The target is a zeta toxin domain-containing protein from Sordariomycetes.

Target sequence: MATTKAAPLVWINGFPGSGKLTVAMAISTLHKAVIVLDNHKLIDPVEAQFPRTHPCYQHERQSYRQAVLEKYVCDTATNSRLVVFTDFQSNNDLGRNVASEYRDAAYRAG

Starting binder: MKKLRIEIGDDFPGIADANIVLEDGEDSDEEIERKVKKAKKKLKKQAKKSRRNLVFFNVRASSPELAEELAKIILEIVESA

All structures and binding effects described here are predicted by computation rather than measured in a laboratory.

Trial 1 makes Phe12→Ala/Arg51→Glu in the starting binder's loops. Phe12 has no steady target contact, while Arg51 hydrogen-bonds to the backbone of target Gly110. Predicted binding is reduced. Glu51 makes a backbone bond to target Ala6 instead, and binder Arg52 loses its bonds to target Thr78. New salt bridges to target Arg103 apparently do not compensate.

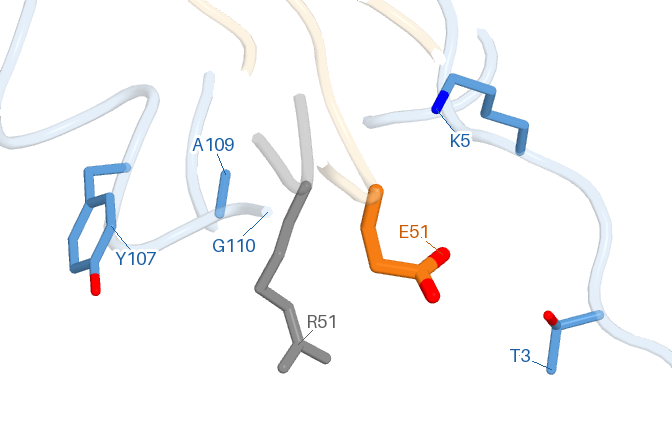
Arg51→Glu near target Lys5, Ala109 and Gly110, with the old side chain gray, the new one orange and target residues blue. Only one of the repeated predictions is pictured each time, with dashes for its possible hydrogen bonds; the discussion ignores those that don't recur across predictions.

Trial 2, Val59→Thr/Ala61→His, alters the binder's third strand. Val59 sits against target Ile12 and Lys20 and pairs backbones with Asn13, as Ala61 does with Ser18. The change is predicted to weaken binding. Thr59 and His61 touch target Ser18 and Gly19, but both backbone pairings disappear, suggesting that this end of the strand comes loose.

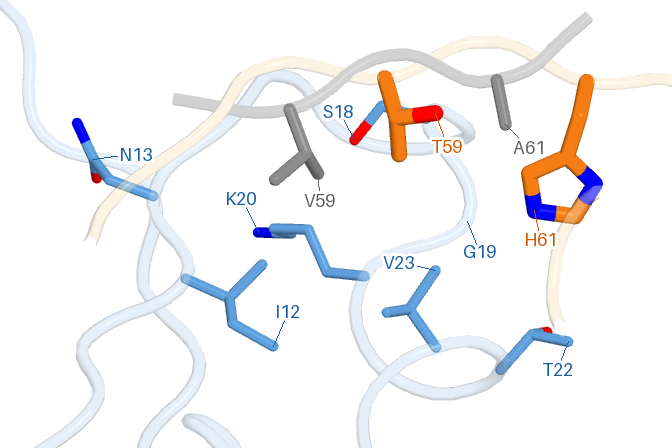
Val59→Thr/Ala61→His near target Ile12, Asn13, Ser18 and Lys20.

Trial 3 is Val55→Leu/Ile74→Trp. Val55 pairs backbones with target Leu9 and Trp11, and Ile74, in the binder's second helix, grazes target Val23 and Ile27. Predicted affinity decreases sharply. No reliable bound arrangement emerges, so contacts offer no explanation, though tryptophan may be too bulky here.

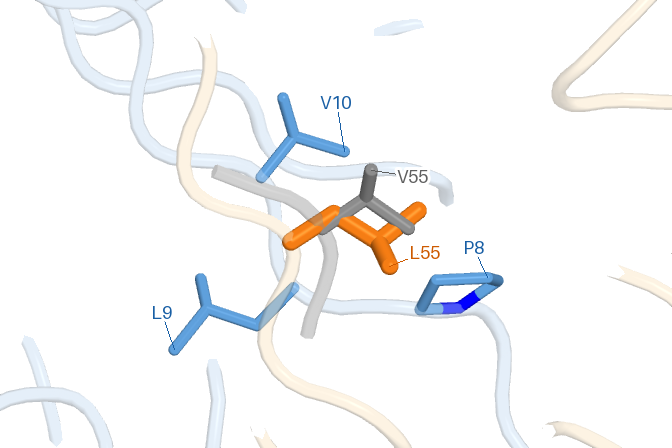
Val55→Leu beside target Pro8, Leu9 and Val10.

Trial 4 combines Arg52→Tyr/Leu54→Pro/Ala71→Leu. Arg52 hydrogen-bonds to target Thr78 and the backbones of Ala7, Val73 and Arg81. Leu54 lies against target Leu9, Tyr102 and Arg103, and Ala71 against Val23 and Ala26. The variant comes out far behind in the prediction, and its placement is uncertain. Tyrosine probably cannot reproduce arginine's bonding network, and proline suits strands poorly.

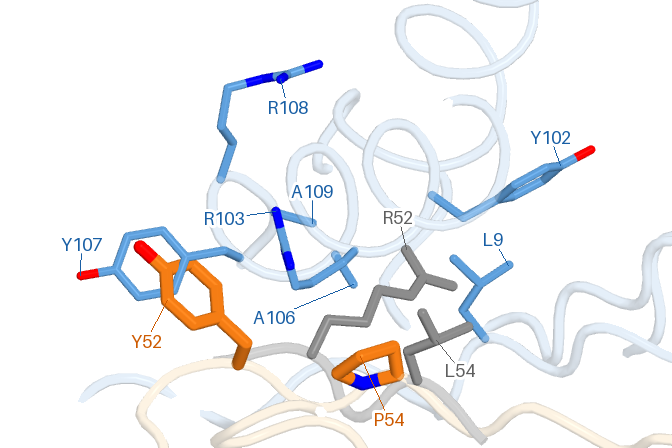
Arg52→Tyr/Leu54→Pro near target Leu9, Tyr102 and Ala106, with the variant laid onto the parent's pose.

Trial 5, Leu54→Tyr/Val59→Tyr, replaces the aliphatic residues facing target Leu9 and Ile12, respectively. Predicted binding is greatly reduced. Tyr59 reaches further, to target Ser18, Gly19 and Val23, but Tyr54 gives up target Tyr102 and Arg103, and binder Arg52 lets go of target Thr78. The rings may be too large for the strand to seat well.

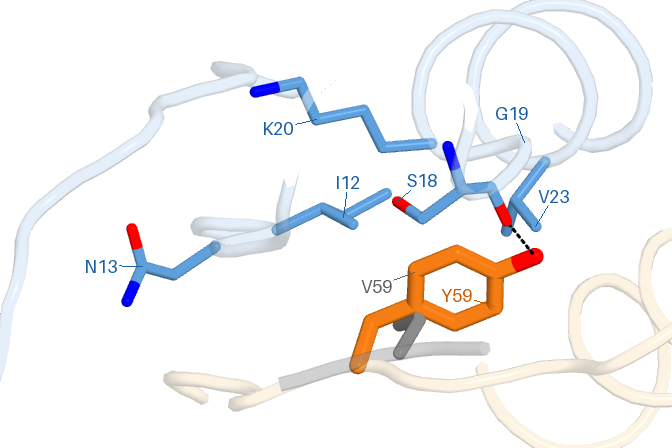
Val59→Tyr among target Ile12, Ser18, Lys20 and Val23.

Trial 6 makes Ile15→Glu/Arg51→Asp/Arg52→Phe. Ile15 rests on target Arg103, Arg51 on Gly110, and Arg52 bonds to Thr78 and nearby backbone. Predicted affinity decreases. Glu15 only brushes target Arg103, Asp51 finds no steady partner, and Phe52 just reaches target Pro8. Phenylalanine's side chain cannot donate hydrogen bonds, which plausibly explains part of the loss.

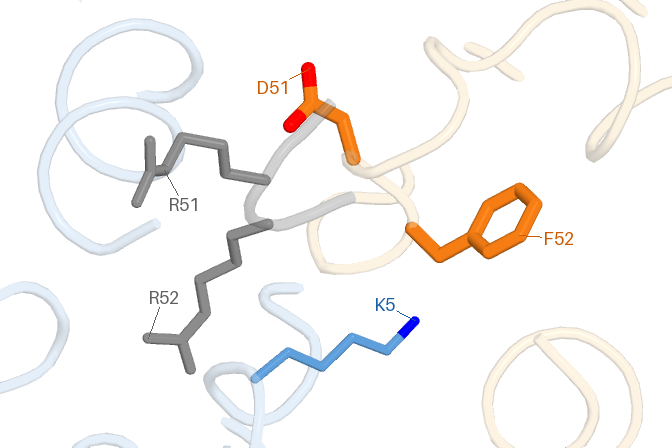
Arg52→Phe/Arg51→Asp near target Lys5, with the old binder laid onto the new pose.

Trial 7 is Lys48→Arg/Val59→Glu/Ala67→Val. Lys48, in the first helix, has no steady target contact, whereas Val59 meets target Ile12 and Lys20, and Ala67 meets Thr22. These mutations are predicted to weaken binding substantially. Val67 adds target Val23, but Glu59 shifts to target Gly14 and Phe15 and loses the Asn13 pairing. A charge seems ill suited to the greasy site beside Ile12.

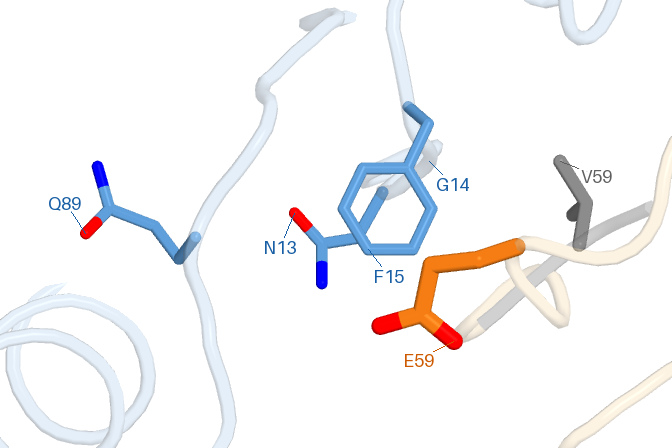
Val59→Glu near target Asn13, Gly14 and Phe15, with the old binder laid onto the new pose.

In trial 8, Arg51→Ser/Phe57→Met, the outgoing arginine bonds to target Gly110, while the phenylalanine covers target Val10 and pairs backbones with Trp11 and Asn13. The variant comes out behind in the prediction. Met57 keeps those contacts, but Ser51 has no stable ones, and binder Arg52 loses its bonds to target Ala7 and Val73. Arg51 may help position its neighbor.

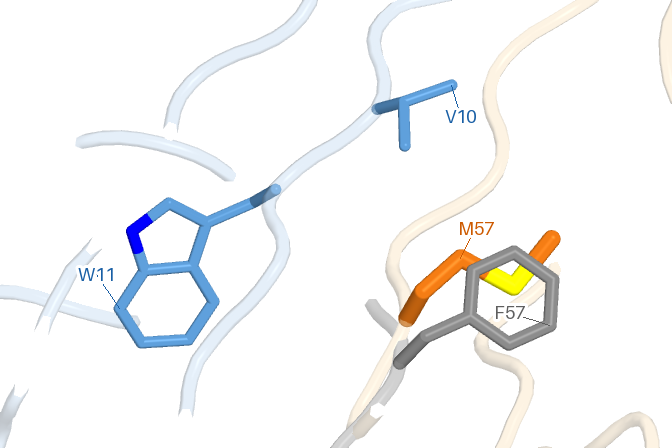
Phe57→Met beside target Val10 and Trp11.

Trial 9 makes Val59→Asn/Pro64→His/Ala67→Ser. Val59 contacts target Ile12 and Lys20, while Pro64 skims target Thr22 and Ala67 rests on it. Predicted binding is reduced. Ser67 keeps its contact and His64 makes only faint ones. Asn59 loses both close packing and the pairing with target Asn13, again suggesting that polar residues fit poorly here.

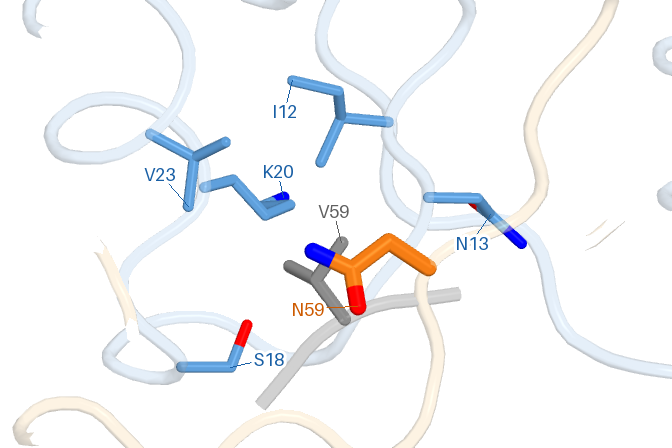
Val59→Asn near target Ile12, Asn13 and Lys20.

Trial 10, Val59→Ile/Glu68→Leu, changes the valine facing target Ile12 and a helix residue that lightly touches target Thr22 and Ala26. Predicted binding is essentially unchanged, and the parent stays. Leu68 remains peripheral, and Ile59 preserves all of valine's contacts, probably because it too is nonpolar and β-branched.

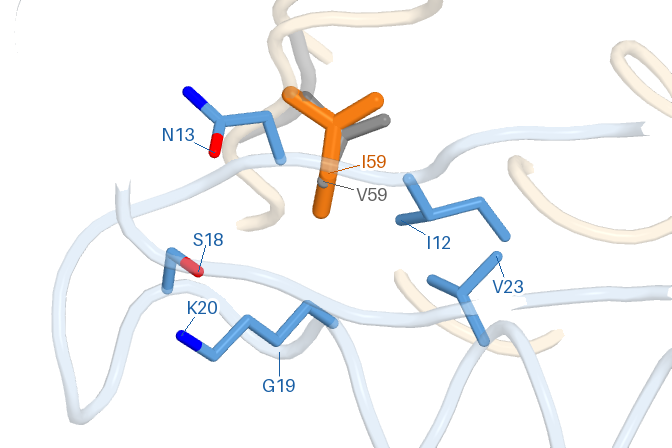
Val59→Ile near target Ile12, Asn13 and Lys20.

Trial 11 is Phe56→Val/Ala81→Val. Phe56 lies against target Trp11 and Asn13, and the terminal Ala81 has no steady contact. Predicted affinity increases, and this variant becomes the parent. Val56 retains only target Trp11, Val81 remains free, and binder Ile74 settles against target Ile27. A compact, strand-favoring valine may fit better at 56, although neither mutation is tested alone.

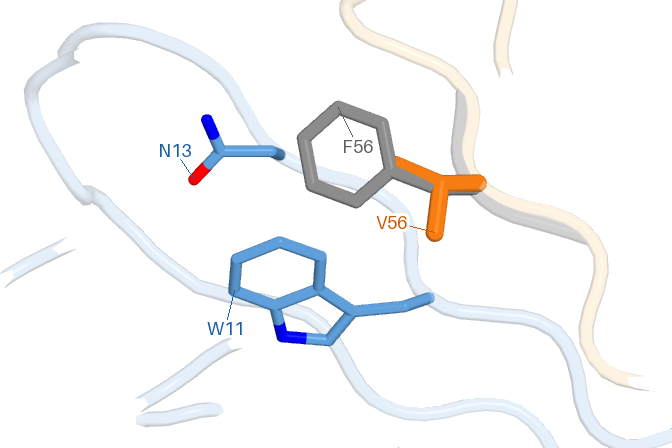
Phe56→Val beside target Trp11 and Asn13.

Trial 12 makes Asp10→Asn/Asp11→Asn/Val55→Leu. Asp10 has no steady partner, Asp11 grazes target Asn91, and Val55 pairs with target Leu9 and Trp11. The combination is predicted to strengthen binding and becomes the parent. Leu55 keeps the pairing, Asn11 gains a backbone bond to target Asn91, and binder Pro13 meets target Arg96. Binder Phe57 and Ile74 also reach target Ile12. Removing the charges may let the loop lie closer, but credit cannot be divided. Since leucine is tolerated at 55 here, Trp74 is the likelier cause of the result in trial 3.

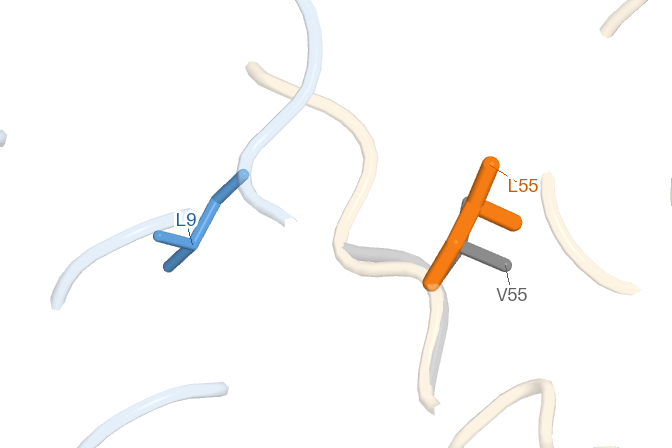
Val55→Leu beside target Leu9.

Trial 13 is Phe12→Met/Leu54→Phe/Phe57→Leu. In this parent, Phe12 nestles among target Trp11, Gly95, Arg96 and Ala99. Leu54 contacts target Leu9, Tyr102 and Arg103, and Phe57 covers Val10 and Ile12. Predicted affinity decreases steeply. Phe54 adds target Trp11, but Met12 leaves its pocket, Leu57 misses target Ile12, and the loop loses target Asn91 and Arg96. The rings at 12 and 57 probably fill spaces their replacements cannot.

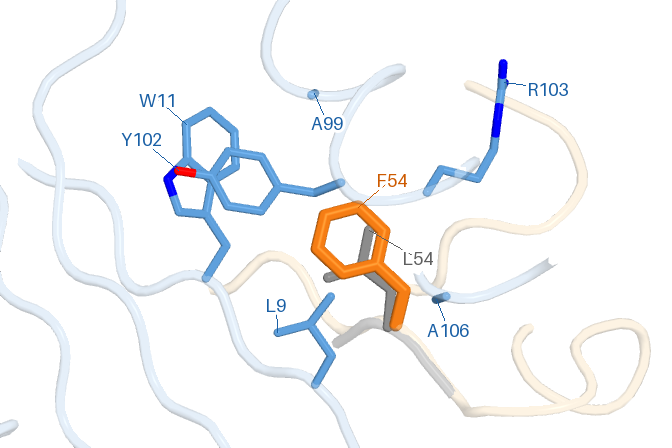
Leu54→Phe among target Leu9, Trp11, Tyr102 and Arg103.

Trial 14 makes Phe12→Ser/Val56→Trp/Pro64→Asp. Phe12 and Val56 both contact target Trp11, and Pro64 brushes target Thr22. The parent comes out ahead in the prediction. Trp56 adds target Ala99 and Asp64 stays marginal, but Ser12 holds no contact, and the loop again releases target Asn91 and Arg96. This supports Phe12 as the loop's anchor.

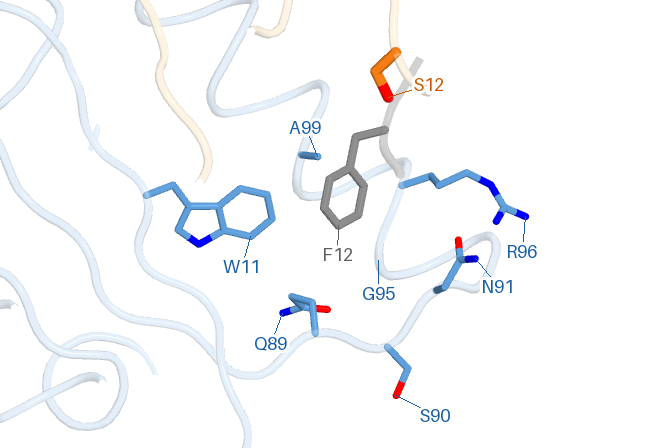
Phe12→Ser near target Trp11, Gly95, Arg96 and Ala99.

Trial 15, Val56→Thr/Phe57→Tyr, adds hydroxyl groups at the positions facing target Trp11 and target Val10 and Ile12. Predicted binding is strongly reduced. Backbone pairing survives and Thr56 still touches Trp11, but Tyr57 loses Ile12, and binder Arg52 loses target Thr78. Burying polar groups against these hydrophobic residues is likely costly.

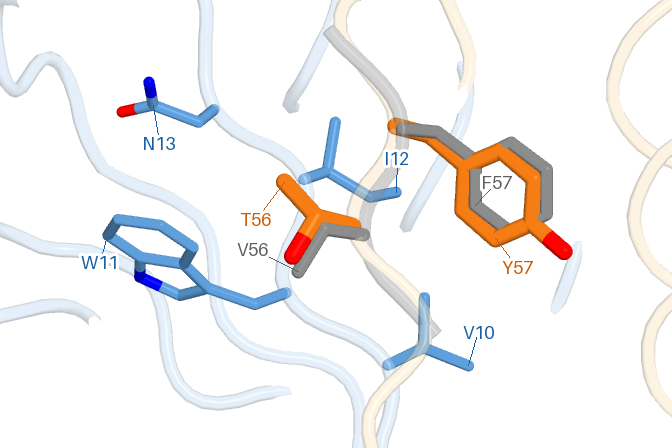
Phe57→Tyr/Val56→Thr along target Val10, Trp11, Ile12 and Asn13.

Trial 16 is Ala47→Leu/Arg51→Ala/Val59→Ile. Ala47 has no steady contact, Arg51 now only skims target Lys5, Ala6 and Ala109, and Val59 meets target Ile12 and Lys20. The mutations are predicted to weaken binding. Leu47 stays free and Ile59 keeps valine's contacts, but Ala51 moves to target Arg103 and Tyr107, while binder Arg52 loses its bonds to target Ala7 and Val73. As in trial 8, replacing Arg51 appears to disturb its neighbor.

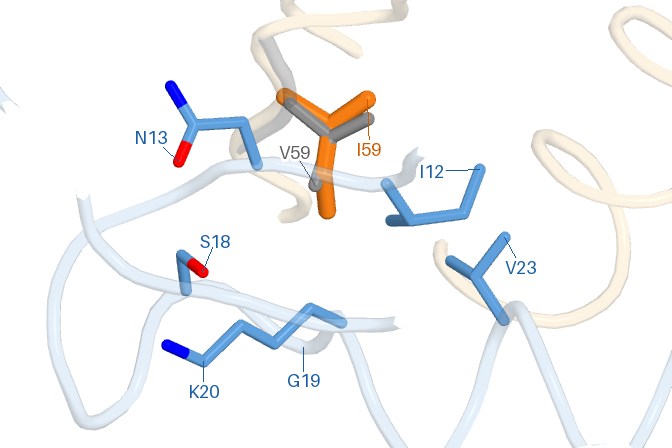
Val59→Ile among target Ile12, Ser18, Gly19 and Lys20.

The best design is that of trial 12, carrying Asp10→Asn/Asp11→Asn/Val55→Leu/Phe56→Val/Ala81→Val. Its predicted binding is greatly improved over the start, and its interface is modelled with confidence.

Final binder: MKKLRIEIGNNFPGIADANIVLEDGEDSDEEIERKVKKAKKKLKKQAKKSRRNLLVFNVRASSPELAEELAKIILEIVESV

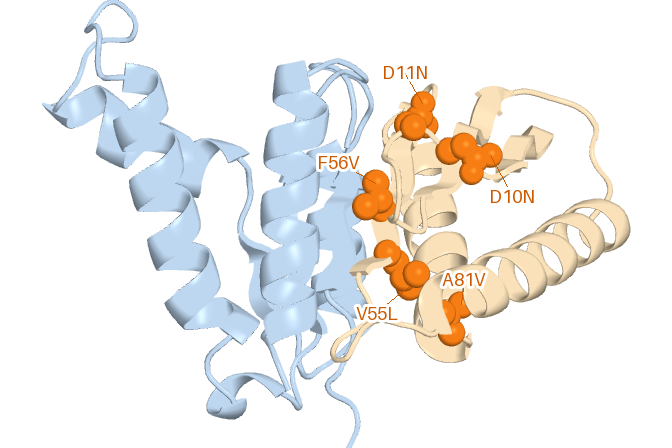
The final complex, with the target pale blue, the binder pale orange and side chains that differ from the start as orange spheres.

The predictions favor a binder strand, residues 53 to 61, that pairs backbones with target Leu9, Trp11, Asn13 and Ser18. Along it they favor leucine at 54 and 55, valine at 56, phenylalanine at 57 over target Val10 and Ile12, and valine or isoleucine at 59. At one end, binder Arg52 bonds to target Thr78 and surrounding backbone, seemingly helped by Arg51. A binder loop with neutral asparagines at 10 and 11 and phenylalanine at 12 covers target Trp11, Asn91, Arg96 and Ala99. The binder's second helix presents aliphatic side chains at 67, 70, 71, 74, 75 and 78, chiefly to target Val10, Ile12, Thr22, Val23, Ala26 and Leu30.

The predictions disfavor variants with polar, charged or aromatic residues at binder position 59, proline or aromatics at 54, hydroxyls at 56 and 57, tryptophan at 74, or replacements for Phe12, Arg51 or Arg52. Because mutations always came in combination, each of these preferences is an inference.